# Fitting a minibinder to the edge strand and helices of an Asp23/Gls24 protein

An aspartate sits among the hydrophobic side chains of a helix, placing a negative charge in the middle of this binding site. It belongs to the target, an Asp23/Gls24 family envelope stress response protein from Bacillaceae, here paired with a 65-residue minibinder. Every structure and outcome below came from computation, and no binding was measured.

Target sequence: MPIQLLEDGHLHIKEKVIIDLIYFSLQKHYPYIKPYSEWKKRVRNSLNPNEKYGILVEVKKETLELDVSLSILYGTDIRYLSNKVQHFIKNEIEKCTGFVVERVGIKIEDVHFDD

Starting binder: EISPKGNYYLVKVTRKPKKGEKKPKTKYFLFRQDDLKRALKIARRYIKDGSVDENEVKIYPIEVQ

The predicted pose of the binder on its target:
Amino acid sequence: MPIQLLEDGHLHIKEKVIIDLIYFSLQKHYPYIKPYSEWKKRVRNSLNPNEKYGILVEVKKETLELDVSLSILYGTDIRYLSNKVQHFIKNEIEKCTGFVVERVGIKIEDVHFDD
Amino acid sequence: EISPKGNYYLVKVTRKPKKGEKKPKTKYFLFRQDDLKRALKIARRYIKDGSVDENEVKIYPIEVQ
């Protein structure tokens, strides 16, 4: 897998680190939301190496575009939650890395029940 | 020698050789998986604390066997 480093001056952050940051931040702040871990199985022919845990990171000239596929708890207000999660992810990534997040796409792939 | 097995983040800080030095100087910081935000904070601090000796800072995941 090729290593892609994100730059902020002389700082290089591998995309896997960004994915991990999103994943752990979502689990801590939104425990009833799960990144859709089965995304790769459903898209068996996906050739995008930056897609893990239903999280896709694309680098475009010093900005990030993020796509996050989620499994949400049954009964959740999807529109309200998606909006809150978009803002949360953007703020967390920009705060922690200094990179600009141009877009956060949220896709609800599944619904789960409280375990 | 016992390093806990598992996933970590490695922060690699490299600066250019100073006068009289033959090789770049490199420092490594190892962070547990639950310390990712601290790892990023440390990495960014080394960028801002650079002087005439430019720092290159990389952060990436590793697995300790």

In the starting model, the binder's third strand paired through its backbone with the target's His10, His12 and Lys14. The binder's first helix lay across target residues including Leu11, Leu21 and Cys96, while its Tyr9 met the aspartate, Asp20. Each design was made from the current lead, the best binder up to that point, and compared with it.

## Facing the target's helices

The first mutation, R44Q in the binder's helix, was predicted to destabilize the complex. Arg44 had donated a hydrogen bond to the backbone of target Lys95 and rested against Thr97. Glutamine bonded to the Cys96 backbone instead and lost that packing, although binder Ile59 gained contact with target Leu11. Arginine's reach and positive charge probably suited the exposed carbonyls at this helix end.

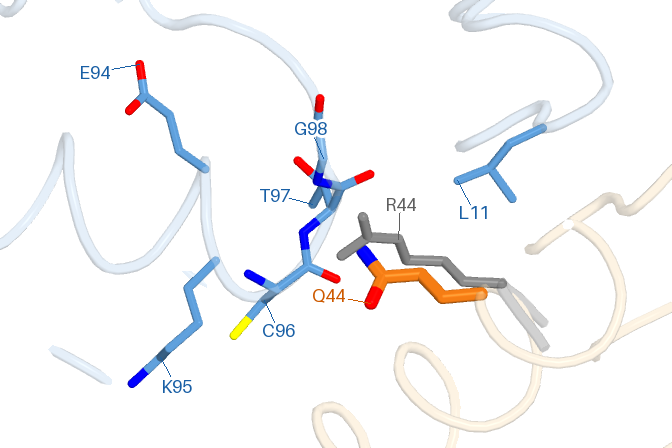
R44Q beside target Lys95, Cys96 and Thr97, with the old side chain gray, the new one orange and target residues blue. Each close-up shows one of several predicted models, with close polar atoms joined by dashes; a bond that most other predictions lack is treated as absent in the text.

Q33K, in a binder loop, was predicted to be harmful. Gln33 had leaned on target Phe24, whereas lysine formed a salt bridge with Asp20. Burying a charge costs hydration, so the new pair may not have repaid the loss. The starting binder remained the current lead.

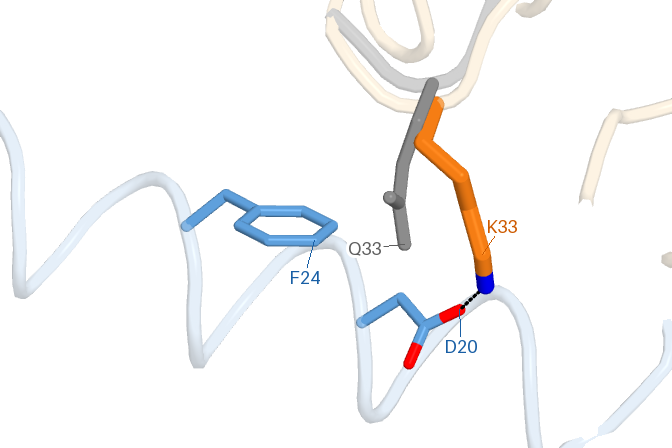
Q33K with target Asp20 and Phe24.

## The paired strand and its neighbors

K58F, on the binder's third strand, was predicted to be advantageous. Lysine had lain against target His12, and phenylalanine kept that contact while also reaching Leu5. Its broad ring plausibly covered this patch better than a flexible, charged chain. This design became the current lead.

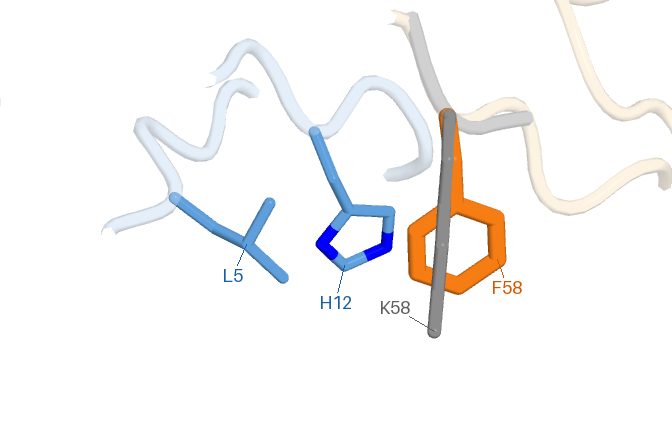
K58F next to target Leu5 and His12.

Combining K37R in the helix with E56D in the strand gave what was expected to be a weaker binder. Arg37 retained lysine's salt bridge to target Glu92 and its contact with Cys96, but left Leu21 and approached the like charge of Lys95. The shorter Asp56 kept a hydrogen bond to target His12 and lost the one to His10. Binder Leu36 and Pro61 gained contact with target Val17, apparently too little to compensate. Either mutation could have been responsible.

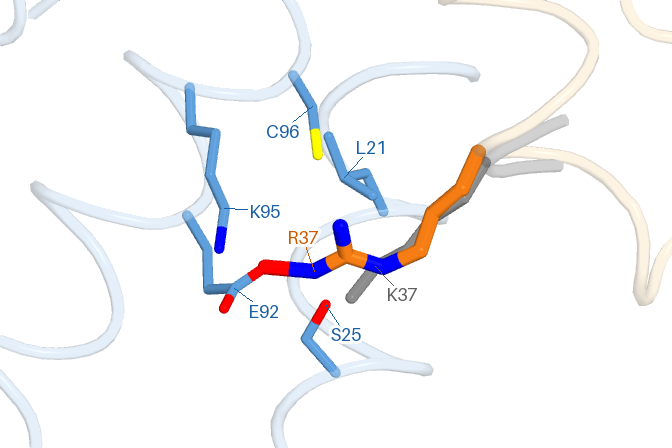
K37R among target Leu21, Glu92, Lys95 and Cys96.

N55H and P61R, at opposite ends of the strand, were together predicted to be damaging. Binder position 55 only grazed target His10, before and after. Pro61 had nestled against target Lys14 and Lys16. Arginine gave up Lys14 and made a salt bridge with Asp20, but brought its charge near Lys16 and Lys52. Binder Glu56 also lost its hydrogen bond to target His10. Repulsion may have contributed, though the two mutations were not separated.

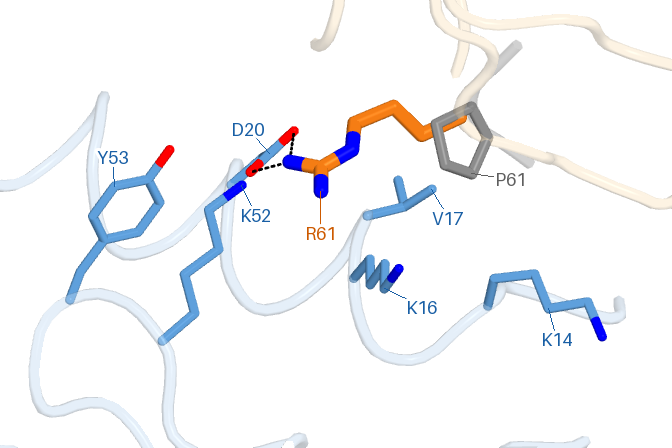
P61R amid target Lys14, Lys16, Asp20 and Lys52.

With F58N, the design was expected to be a weaker binder. Asparagine still touched target His12 but no longer reached Leu5. Like the earlier lysine comparison, this suggested that a large nonpolar surface was useful here.

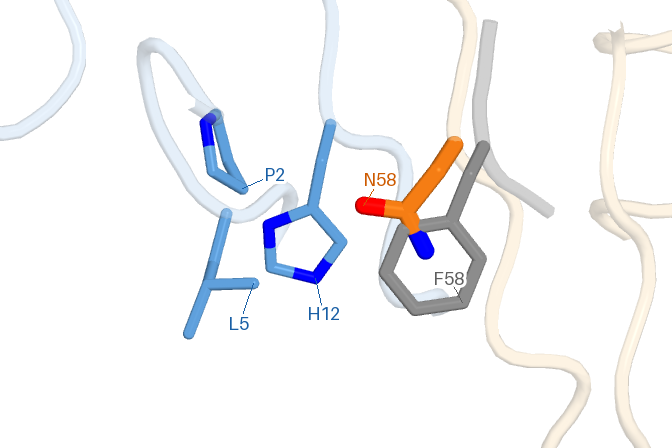
F58N near target Pro2, Leu5 and His12.

The adjacent mutations V57L and F58L were predicted to destabilize the complex severely. Val57 had made backbone hydrogen bonds with target His10 and His12 and packed against Leu11, while Phe58 covered Leu5 and His12. The double mutant could not be placed reliably on the target, leaving no new contacts to inspect. Leucine favors strands less than valine and lacks phenylalanine's flat ring, so either change might have mattered.

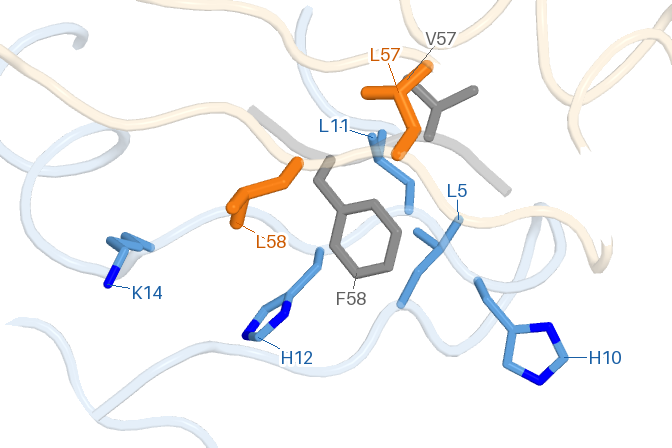
V57L and F58L alongside target Leu5, His10, Leu11 and His12.

I59V, one step along the strand, was predicted to be helpful. Like isoleucine, valine made backbone hydrogen bonds with target His12 and Lys14 and sat against Ile13 and Val17. The unchanged contacts did not explain the gain, though a smaller branched side chain may have fitted more comfortably. The current lead now carried K58F and I59V.

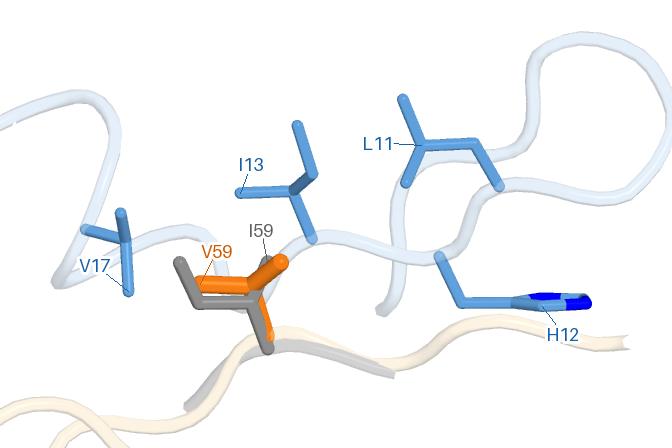
I59V with target Leu11, His12, Ile13 and Val17.

N55R was predicted to be tolerated, with essentially no change. Both asparagine and arginine merely brushed target His10, so this side chain seemed to contribute little. The current lead kept Asn55.

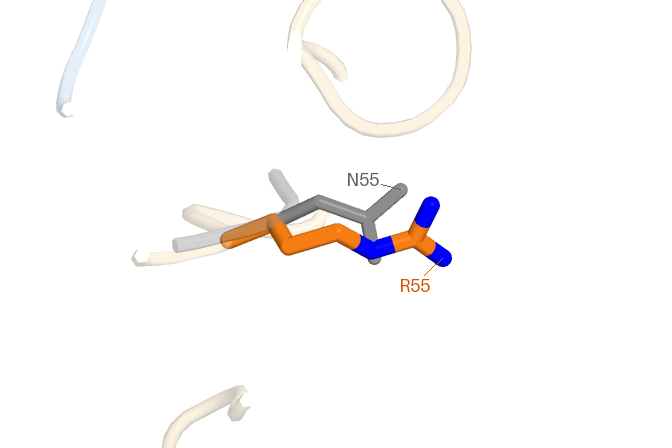
N55R, with no target residue close enough to be drawn.

Introducing F58P and P61Q together was predicted to be very harmful. In the current lead, Phe58 rested on target His12, and Pro61 on Lys14 and Lys16. No trustworthy arrangement emerged for the mutant complex. Proline lacks a backbone amide hydrogen and could have distorted the strand at position 58, but its effect could not be distinguished from that of Gln61.

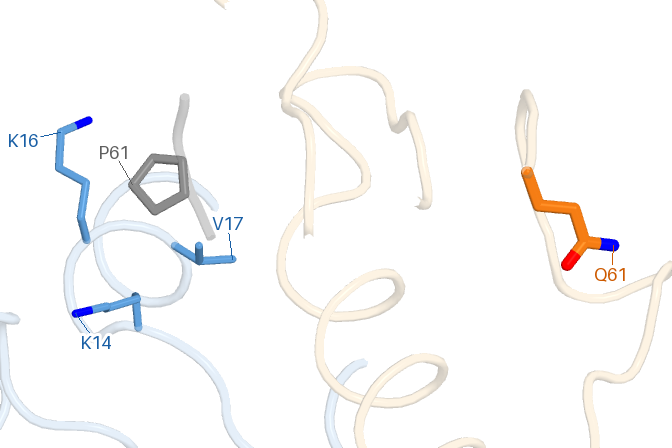
P61Q near target Lys14, Lys16 and Val17, with the variant laid onto the earlier design's pose.

## Around the target's Asp20

Y9N, on the binder's first strand, was expected to make a much weaker binder. Tyr9 had packed against target Val17 and Asp20 and hydrogen bonded to the aspartate. The short asparagine scarcely reached Val17 and lost Asp20 altogether. Binder Gln33 picked up a hydrogen bond to that aspartate and binder Leu36 gained contact with Val17, but these apparently could not replace the tyrosine.

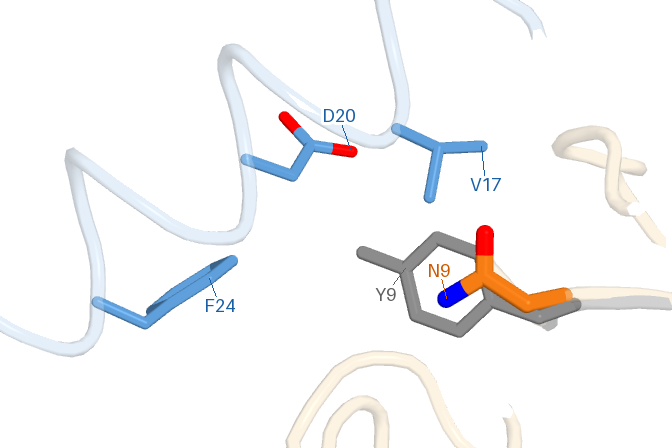
Y9N facing target Val17, Asp20 and Phe24.

Y9D was predicted to be highly damaging as well. It removed the same ring and hydrogen bond donor, and its position on the target remained uncertain. A negative charge near target Asp20 would probably have added repulsion.

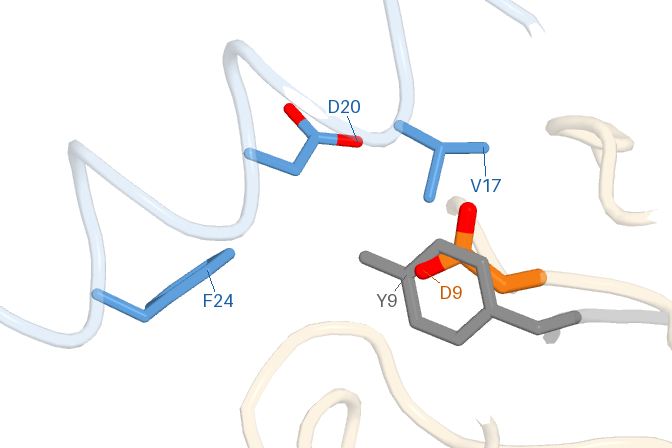
Y9D with target Val17, Asp20 and Phe24.

The conservative mutation Y9F was also predicted to destabilize the complex greatly. Phenylalanine preserved the ring but lacked the hydroxyl that had bonded to target Asp20, and no dependable binding geometry was found. Together, these designs suggested that the position needed a hydrogen bond donor held at the reach of an aromatic ring. Tyr9 stayed.

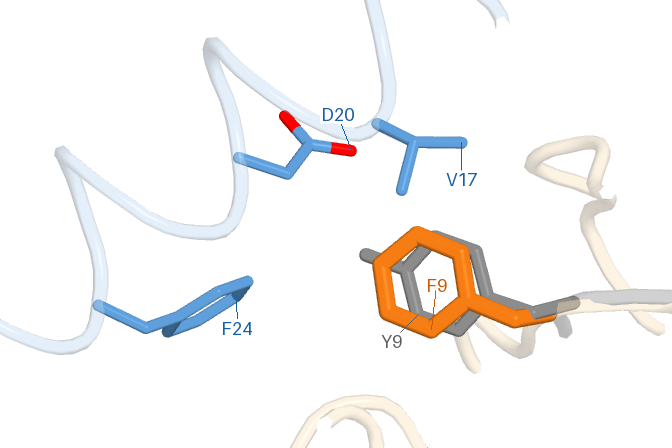
Y9F opposite target Val17, Asp20 and Phe24.

## The helix and strand near the target's Leu11 and Lys14

A43V, in the binder's helix, was predicted to be severely harmful. Alanine had made only glancing contact with target Leu11, and the valine design yielded no convincing model of the complex. That slight contact explained little. Valine's branching may have crowded a tight space or strained the helix.

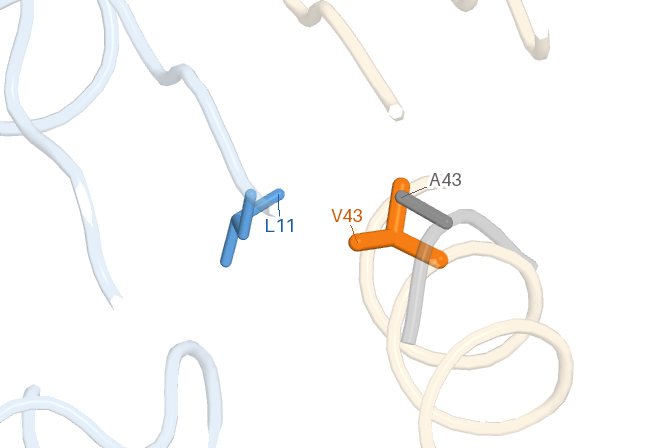
A43V beside target Leu11.

Y60E, on the third strand, was predicted to be harmless but brought no clear gain. Glutamate lay against target Lys14 as tyrosine had, with no salt bridge despite their opposite charges. The ring thus seemed dispensable, though the current lead retained it.

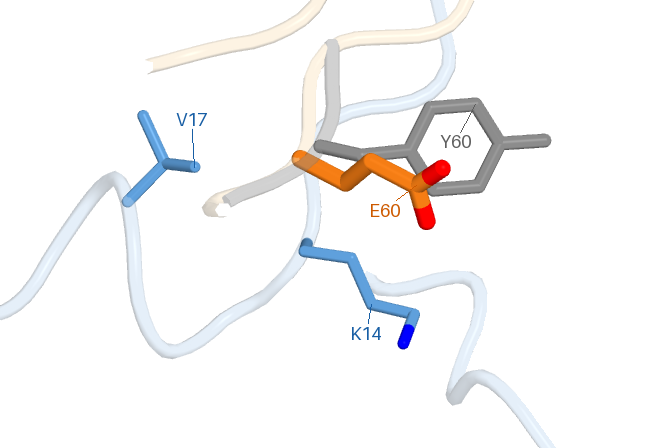
Y60E near target Lys14 and Val17.

Y28K on the second strand, combined with I47V in the helix, was predicted to stabilize the complex. Binder position 28 had no consistent target contact in either form. Ile47 had touched target His10 and Leu11, and valine kept both while adding Leu6 and Gly9. The smaller side chain may have let the helix settle closer, although an indirect contribution from Lys28 could not be excluded. Both mutations entered the current lead.

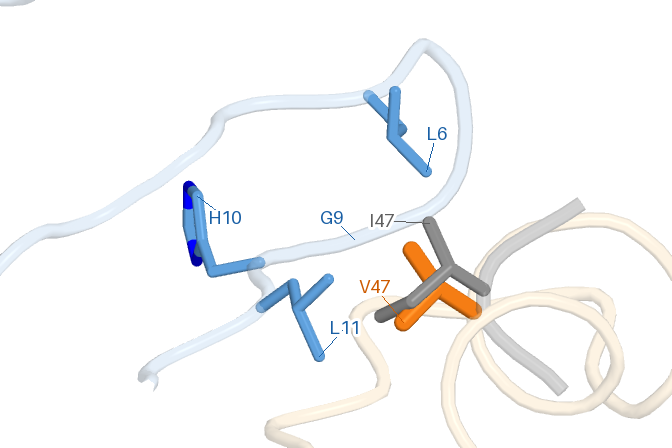
I47V among target Leu6, Gly9, His10 and Leu11.

## The whole interface

The best design overall carried Y28K, I47V, K58F and I59V. It was expected to be a much stronger binder than the starting one, and its interface was modelled with confidence.

Final binder: EISPKGNYYLVKVTRKPKKGEKKPKTKKFLFRQDDLKRALKIARRYVKDGSVDENEVFVYPIEVQ

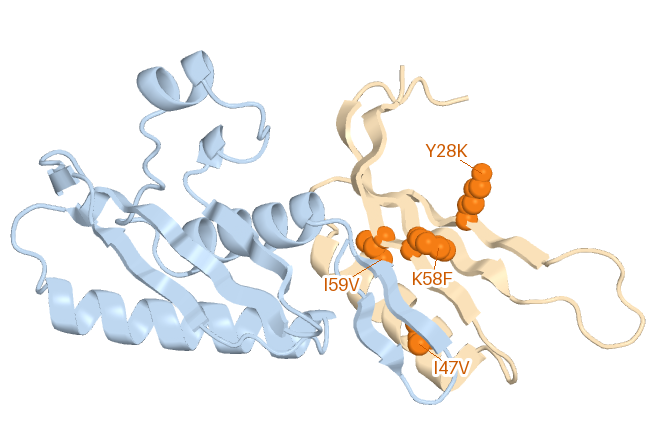
The final complex, with the target pale blue, the binder pale orange and the side chains that differ from the start shown as orange spheres.

The predictions favored an intact strand pairing, with the backbones of binder Asn55, Val57 and Val59 bonded along the target from Asp8 to Lys14. Compact valines suited binder positions 57 and 59, and position 47 of the helix, although only I59V was tested alone. Position 58 favored an aromatic ring over target His12, with Phe58 also touching Met1 in the final model. Binder Glu56 supplied hydrogen bonds to target His10 and His12, and Pro61 rested against Lys14 and Lys16.

Against the target's helices, the models favored binder Tyr9 with its hydroxyl on Asp20, Leu36 on Leu21, Lys37 paired with Glu92, and Arg44 reaching the Lys95 backbone. Binder positions 55 and 60 accepted the charged replacements tried singly. The predictions argued against replacing Tyr9, enlarging Ala43, putting proline within the paired strand, or adding positive charge near the target's lysines, though the last two rested on double mutants. Neither design that gained a salt bridge to target Asp20 was favored, so an added charge pair was best judged alongside the packing it displaced.